Antibody Fv mutants against a Katanobacteria ATP synthase delta/epsilon domain protein

The target is the ATP synthase F1 complex delta/epsilon subunit N-terminal domain-containing protein from Katanobacteria.

Target sequence: MLNTIPKDIKLFLNMQSQDRVFHKGGVETVTGLNDKGEFDILPQHANFISLVRNYIIIDKGLKTEKKFAIAKGILRTTKNRVDIFLD

Starting Fv, with VH and VL each numbered sequentially: VH: QVQLVQSGAEVKKPGASVKVSCKASGYTFTDYLIHWVRQAPGQGLEWMGYILPAVGFTKYHQNFKDRVTMTRDTSISTAYMELSRLRSDDTAVYYCAREEDDSYAPFVLGYWGQGTTVTVSS VL: DIVMSQSPSSLSASVGDRVTITCKSSQSLAAPNYDGNFLAWYQQKPGKSPKLLIYWASTRASGVPDRFSGSGSGTDFTLTISSLQPEDFATYYCQQFYFPITFGQGTKLEIK

The two are predicted to dock like this:
Amino acid sequence: MLNTIPKDIKLFLNMQSQDRVFHKGGVETVTGLNDKGEFDILPQHANFISLVRNYIIIDKGLKTEKKFAIAKGILRTTKNRVDIFLD
Amino acid sequence: QVQLVQSGAEVKKPGASVKVSCKASGYTFTDYLIHWVRQAPGQGLEWMGYILPAVGFTKYHQNFKDRVTMTRDTSISTAYMELSRLRSDDTAVYYCAREEDDSYAPFVLGYWGQGTTVTVSS
Amino acid sequence: DIVMSQSPSSLSASVGDRVTITCKSSQSLAAPNYDGNFLAWYQQKPGKSPKLLIYWASTRASGVPDRFSGSGSGTDFTLTISSLQPEDFATYYCQQFYFPITFGQGTKLEIK
Repeated sequence: MLNTIPKDIKLFLNMQSQDRVFHKGGVETVTGLNDKGEFDILPQHANFISLVRNYIIIDKGLKTEKKFAIAKGILRTTKNRVDIFLD
Repeated sequence: QVQLVQSGAEVKKPGASVKVSCKASGYTFTDYLIHWVRQAPGQGLEWMGYILPAVGFTKYHQNFKDRVTMTRDTSISTAYMELSRLRSDDTAVYYCAREEDDSYAPFVLGYWGQGTTVTVSS
Repeated sequence: DIVMSQSPSSLSASVGDRVTITCKSSQSLAAPNYDGNFLAWYQQKPGKSPKLLIYWASTRASGVPDRFSGSGSGTDFTLTISSLQPEDFATYYCQQFYFPITFGQGTKLEIK
């Protein structure tokens, strides 16, 4: 039997710059900031592309919370995956 | 059904450039990464980079970053790979490939073009 | 870059045989906070483009026959063909999909 993230309850984050990986694995939530403000990505999101700046937070408010300071990047989502391509 | 159709074979001299096209159909072109992979005669597979068609963001393998340019034209659902300052060891079949449907597998290459043979000889 | 080493480089086998191909990575491919490994397997027949067989080490791609299975974790991975068929004559590649993408050098399978 396969060991996978349950399809409807967890995100997979792929966050990287030109030459390094910042996070590539499961997370509970992703929080970003764009010109309209702070936004949260939860599992089962529709396709979405946004610029992001200043910071990315994974697992905001949880024991596993991490905050990354960034200049800017591109965030895209599908169902349960978030890709963040940092400058 | 997903289909990637590439431009025809090319013969080039050292120092020239080549631009290979990859026309996509059967899906929303802007939703998926397009990767480029090459294979020299009798050799294995070598990843060159990818493009995110929605915004034109690219990532190139270090071995190619000074010579490769990946672009796209979203109006005709077509990706392009241009390799400059060609040398004889650039002789290879060049493939475009789209990432797999499974959203958890972004760098897994589920759909491949038929390949474009580029021959570099004097 | 993560180096992917396949073994053997080539092999010959008969229809009906069980065939095992191994792939070793220079670093662990285990995903943090996700029960999976960043490894895929491809089949390539002469003159054709590669075809995805397995990803996440053990997940069969759509339309891939049940005789193909993948296993392994960390740095050691195996592709198994449980009962070799004539159409399985091909070269097989492993691929890590962490970053940047790299492939094994390939294993050529010849059918006697």

All structures and effects on binding described here are computed predictions, not measurements.

Mutant 1. VH F107L + VL Y98F is predicted to weaken binding greatly. In the parent sequence, VH Phe107 in CDR-H3 grazes target Asn14, Gln16 and Lys24, while VL Tyr98 in CDR-L3 rests against target Val21 and Lys24 and hydrogen-bonds to that lysine through its backbone. The mutant cannot be placed reliably on the target, and neither mutation can be blamed alone.

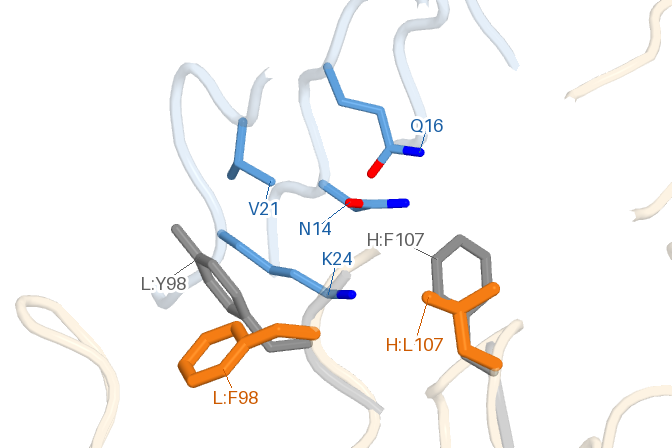
VH F107L + VL Y98F overlaid on the parent pose near target Asn14, Gln16, Val21 and Lys24, with old side chains gray, new ones orange and target residues blue. Throughout, dashed lines are the polar contacts of just the one model drawn; some don't hold up in repeat predictions, and the text doesn't count them.

Mutant 2. VH E99Y is expected to be a much weaker binder. VH Glu99 in CDR-H3 forms salt bridges with target Arg76 and Arg81. Tyrosine is neutral and bulkier, and the lost charge pairing probably explains why no dependable pose emerges.

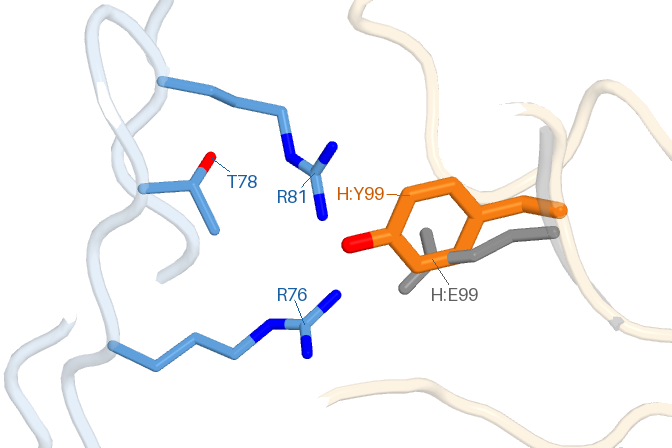
VH E99Y overlaid on the parent pose, with target Arg76, Thr78 and Arg81.

Mutant 3. VL F38Y is predicted to weaken binding. VL Phe38 in CDR-L1 lies against target Phe12 and Lys24. An added hydroxyl may be hard to accommodate there, but the mutant's placement is too uncertain to confirm this.

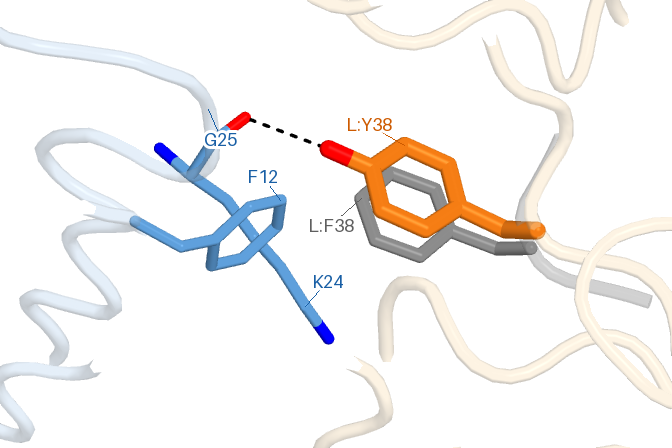
VL F38Y beside target Phe12, Lys24 and Gly25.

Mutant 4. With VL Y98D, a much weaker binder is expected. A short, charged side chain replaces the ring that covers target Val21 and Lys24, and no reliable pose results. Aspartate could in principle pair with the lysine, so the result suggests that packing matters more here than complementary charge.

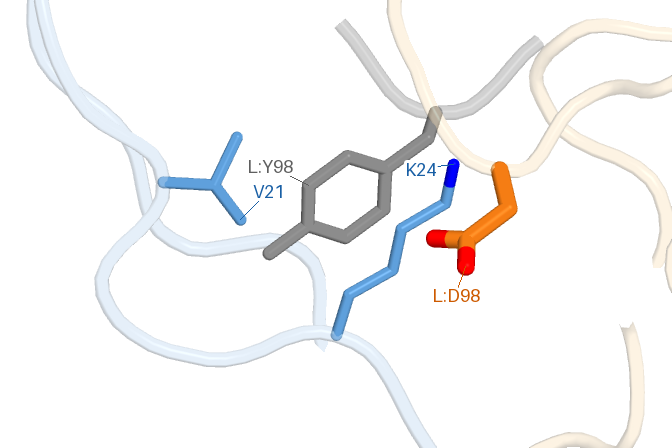
VL Y98D with target Val21 and Lys24.

Mutant 5. VH K59W is predicted to strengthen binding and becomes the parent sequence. VH Lys59 in CDR-H2 hydrogen-bonds to the backbone of target Ser17 and leans on target Gln18. Tryptophan still meets Gln18 and bonds to that residue's backbone instead. Its broad ring, which retains a hydrogen-bond donor, may suit this polar loop well enough to offset a lost backbone hydrogen bond from VL Asn33 to target Lys10.

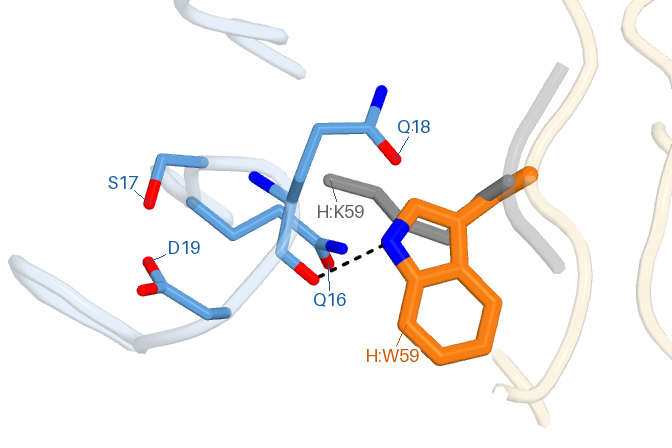
VH K59W beside target Gln16, Ser17, Gln18 and Asp19.

Mutant 6. VH E99L is predicted to weaken binding sharply. Leucine cannot make the salt bridges to target Arg76 and Arg81, and the complex has no trustworthy pose. With both an aromatic and an aliphatic replacement faring badly, the negative charge looks like the important property.

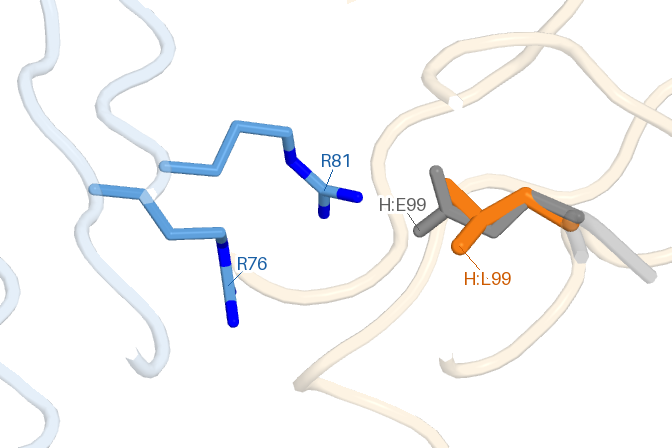
VH E99L with target Arg76 and Arg81.

Mutant 7. VL D35Q leaves predicted binding essentially unchanged and is not carried forward. VL Asp35 in CDR-L1 has no consistent contact with the target, and glutamine only brushes target Pro6 and Lys7, as would fit a peripheral position. VH Tyr104 loses a hydrogen bond to the backbone of target Asp8 at no evident cost.

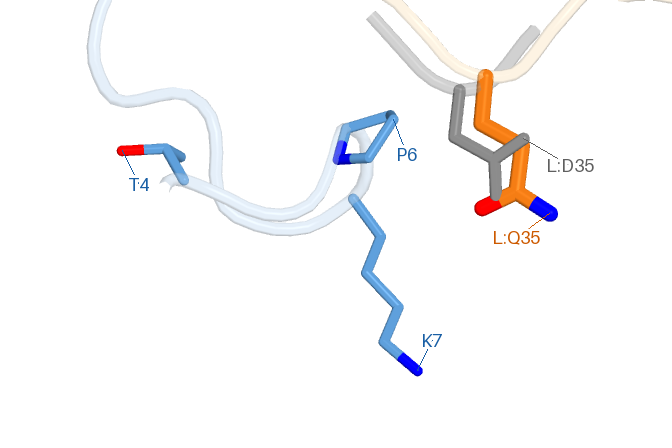
VL D35Q near target Thr4, Pro6 and Lys7.

Mutant 8. VH D101I + VL Y98T is expected to be a weaker binder. In CDR-H3, VH Ile101 reaches target Thr78 and Arg81, where the aspartate has no lasting contact. VL Thr98 keeps the backbone hydrogen bond to target Lys24 but gives up the tyrosine's packing against Val21 and Lys24. The pose shifts, adding contacts with target Asn14, Ser17 and Phe85 while VH Tyr104 loses target Asp8, Lys10 and Phe12. The missing ring is a plausible cause, though the two mutations are not tested separately.

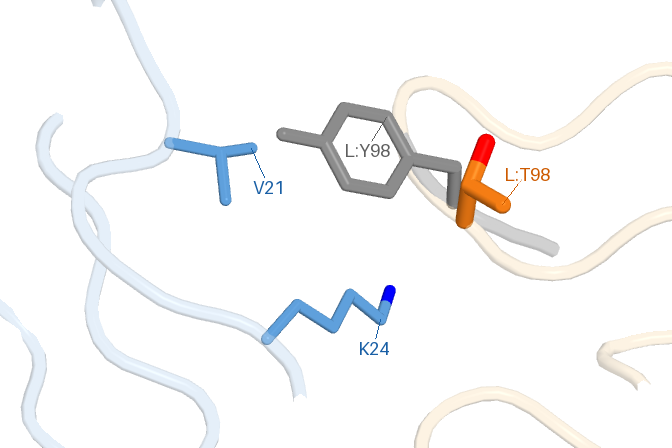
VL Y98T with target Val21 and Lys24.

Mutant 9. VL Y34P is expected to be a stronger binder and is carried forward. VL Tyr34 in CDR-L1 contacts target Phe12, whereas proline fits against Ile9 and Gly25 as well. The hydrogen bond to the backbone of target Gly26 passes from VL Pro32 to VL Asn33, suggesting that the rigid residue reseats the loop. Elsewhere, VH Pro106 gains target Asn14, VL Phe99 gains target Arg20, and VH Tyr104 loses its hydrogen bond to target Asn80.

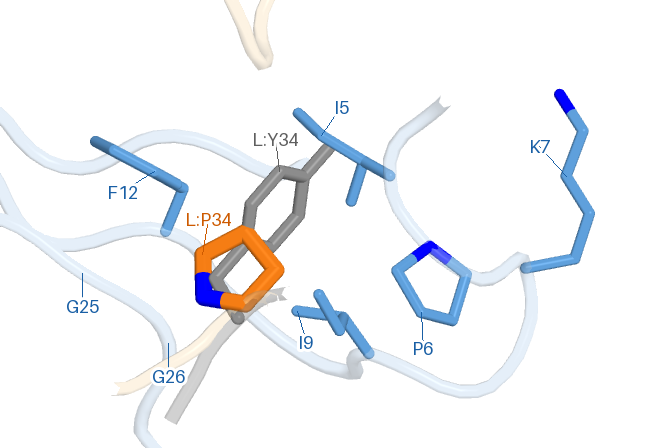
VL Y34P among target Ile9, Phe12, Gly25 and Gly26.

Mutant 10. VH L52F is predicted to weaken binding. VH Leu52 in CDR-H2 sits against target Arg76, and phenylalanine keeps that contact while adding target Ile49 and Phe85. The contacts do not explain the loss, although the larger ring may fit with some strain.

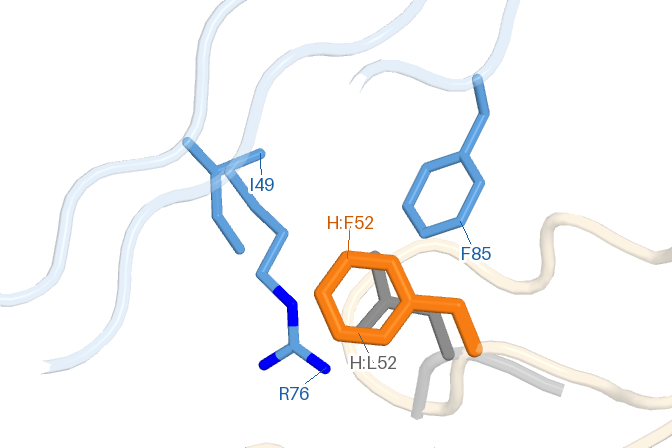
VH L52F with target Ile49, Arg76 and Phe85.

Mutant 11. VH Y104D + F107D is predicted to strengthen binding, and both CDR-H3 mutations enter the parent sequence. VH Tyr104 lies against target Ile9, Phe12 and Asn80 and bonds to the Ile9 backbone, whereas aspartate only skims Phe12 and Arg81. VH position 107 trades packing against target Gln16 for a glancing contact with Lys24. VH Trp59 picks up target Gln16 but loses its hydrogen bond to Gln18, and VL Phe97 loses its bond to target Lys24. These sparser contacts do not account for the gain, which may instead come from negative charge near a target face rich in lysine and arginine.

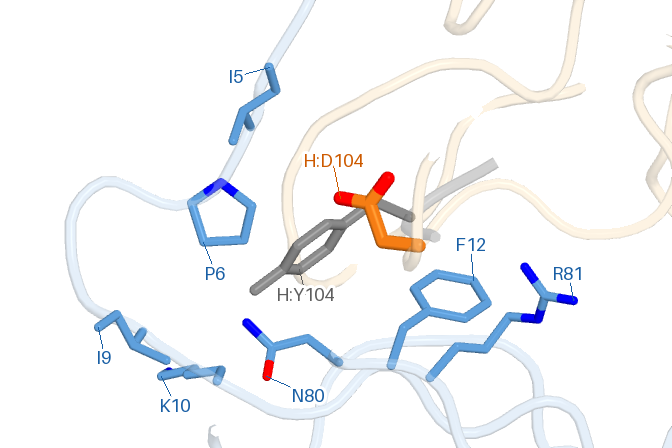
VH Y104D near target Ile9, Lys10, Phe12, Asn80 and Arg81.

Mutant 12. VH W59K + S103P is expected to be a far weaker binder. The restored VH Lys59 hydrogen-bonds to target Gln16 and the Ser17 backbone but lacks tryptophan's packing across Gln16, Ser17, Gln18 and Phe85. In CDR-H3, VH Ser103 contacts target Lys79 and hydrogen-bonds with Asn80 and Arg81, while proline makes only faint contacts. New interactions, including a salt bridge from VH Asp107 to target Lys24, do not compensate. Mutant 5 suggests that removing the tryptophan contributes, and proline may also distort the loop.

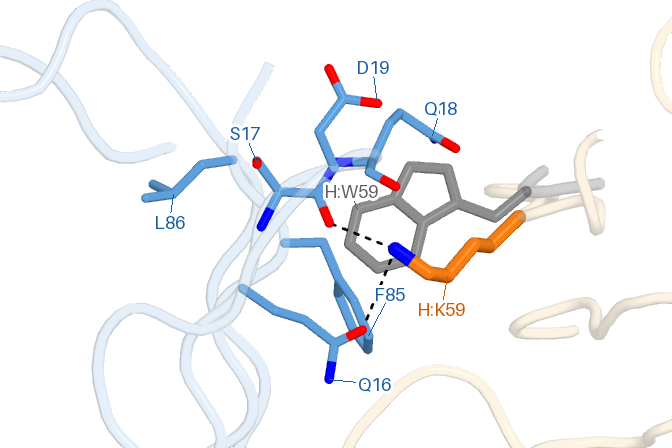
VH W59K with target Gln16, Ser17, Gln18 and Phe85.

Mutant 13. VH A105F is predicted to weaken binding severely. VH Ala105 in CDR-H3 hydrogen-bonds to target Arg81 through its backbone, and phenylalanine exchanges this for contact with target Phe12. VH Ser103 also loses its bond to Arg81, VH Pro106 comes off Phe12, and VH Leu33 comes off target Phe85. The bulky ring seems to gain its place by displacing its neighbors.

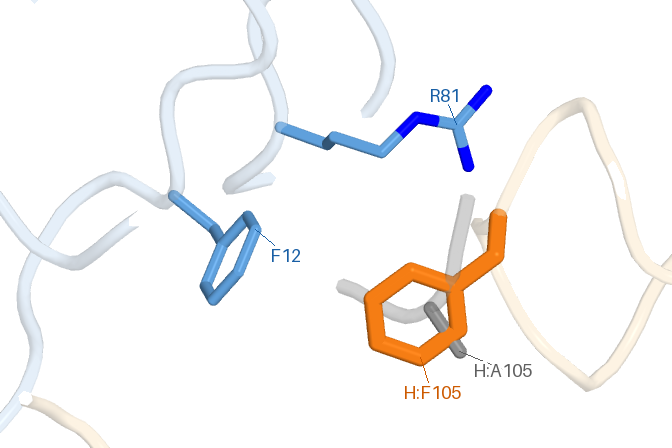
VH A105F with target Phe12 and Arg81.

Mutant 14. For VL A57G + T59E, predicted binding is about the same, so the parent sequence stands. Both positions lie in CDR-L2 and are probably too peripheral to matter much: VL residue 57 does not engage the target in either form, and VL Glu59 loses only threonine's marginal contact with target Asn3. The backbone hydrogen bond from VH Ser103 to target Arg81 disappears without apparent penalty.

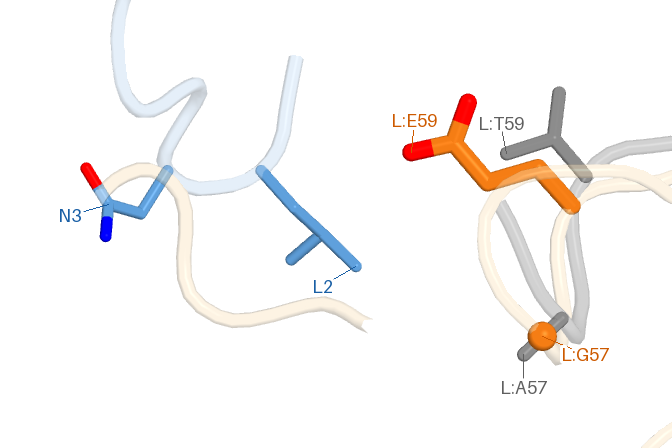
VL A57G + T59E near target Leu2 and Asn3.

Mutant 15. VH D31L + VL P34Y + VL W56T is expected to be a stronger binder and becomes the parent sequence. In CDR-H1, VH Leu31 gives up aspartate's hydrogen bond to target Asn47, keeps the backbone bond to Arg76, and nestles among Asn47, Ile49, Arg76 and Thr78. The restored VL Tyr34 lies against target Phe12, which the proline only grazes in this background, while VL Thr56 in CDR-L2 loses tryptophan's contact with that residue. VH Tyr32 gains target Thr78, VH Asp102 gains a backbone hydrogen bond to target Arg81, and VH Asp104 forms a salt bridge with target Lys7. Leucine's nonpolar packing is a plausible contributor, but the gain can only be assigned to the three mutations together.

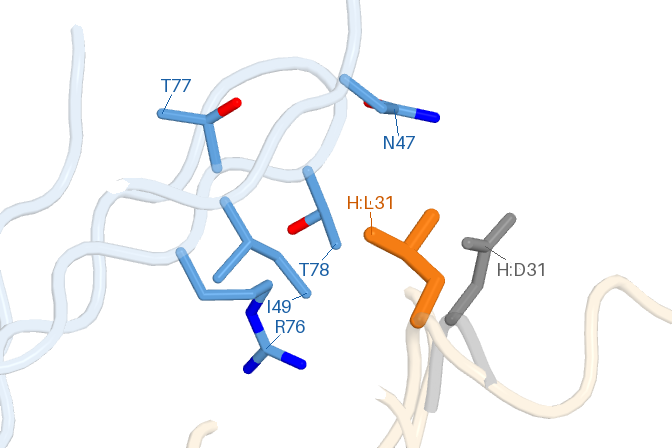
VH D31L among target Asn47, Ile49, Arg76 and Thr78.

Mutant 16. VH S103F + A105Y is predicted to weaken binding. VH Phe103 loses serine's contact with target Asn80, and VH Tyr105 grazes target Arg81 just as alanine does. The VH Asp104 salt bridge to target Lys7, the VH Asp102 bond to target Arg81 and the VH Leu31 contact with target Asn47 all disappear. As in mutant 13, aromatic bulk appears to unsettle this stretch of CDR-H3.

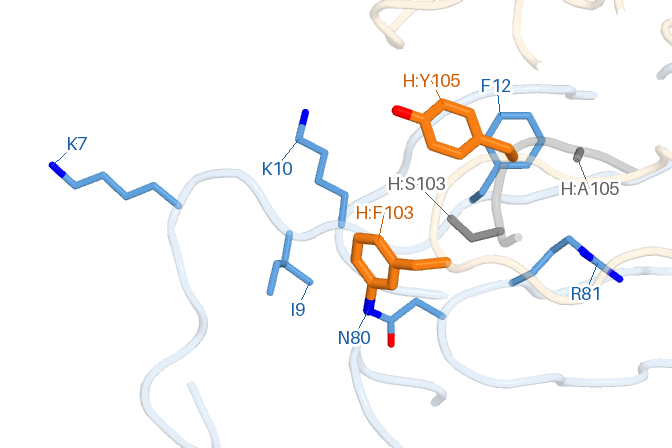
VH S103F + A105Y near target Lys7, Phe12, Asn80 and Arg81.

The best design overall is mutant 15, which is expected to be a much stronger binder than the starting Fv. It carries VH D31L + K59W + Y104D + F107D and VL W56T, with VL position 34 back at its original tyrosine, and its interface is modelled with confidence.

Final sequence: VH: QVQLVQSGAEVKKPGASVKVSCKASGYTFTLYLIHWVRQAPGQGLEWMGYILPAVGFTWYHQNFKDRVTMTRDTSISTAYMELSRLRSDDTAVYYCAREEDDSDAPDVLGYWGQGTTVTVSS VL: DIVMSQSPSSLSASVGDRVTITCKSSQSLAAPNYDGNFLAWYQQKPGKSPKLLIYTASTRASGVPDRFSGSGSGTDFTLTISSLQPEDFATYYCQQFYFPITFGQGTKLEIK

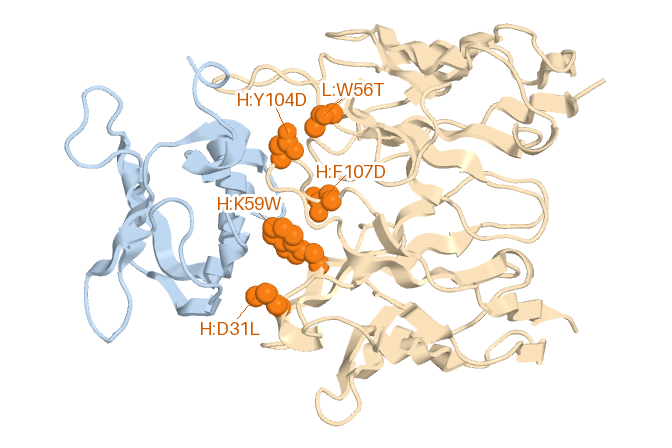
The whole final complex, with the target pale blue, the binder pale orange and the side chains that differ from the start shown as orange spheres.

Against this target, the predictions favor an acidic CDR-H3 flanked by nonpolar and aromatic packing. The clearest preference is for glutamate at VH 99, paired with target Arg76 and Arg81. VH Asp102 and Asp104 add salt bridges to target Lys7, although the benefit of Asp104 is seen only together with VH Asp107. Tryptophan is favored at VH 59, across target Gln16 to Gln18, and leucine at VH 31 fits beside target Ile49 and Thr78 as part of a favorable combination. VH Leu33, Tyr50 and Phe57 cover target Phe85, and VL Phe99 spans target Gln16 to Val21, but none of these is varied. Around target Phe12, Val21 and Lys24, the predictions favor keeping VL Phe38 and Tyr98, with either tyrosine or proline at VL 34.

The predictions disfavor neutral replacements at VH 99, aromatic bulk at VH 52 or 105, a hydroxyl on VL Phe38 and a short polar residue at VL 98. Proline and phenylalanine at VH 103 are also suspect, though each appears only in a double mutant. Extra contacts alone are a poor guide to predicted binding, especially when a larger side chain disturbs those its neighbors already make.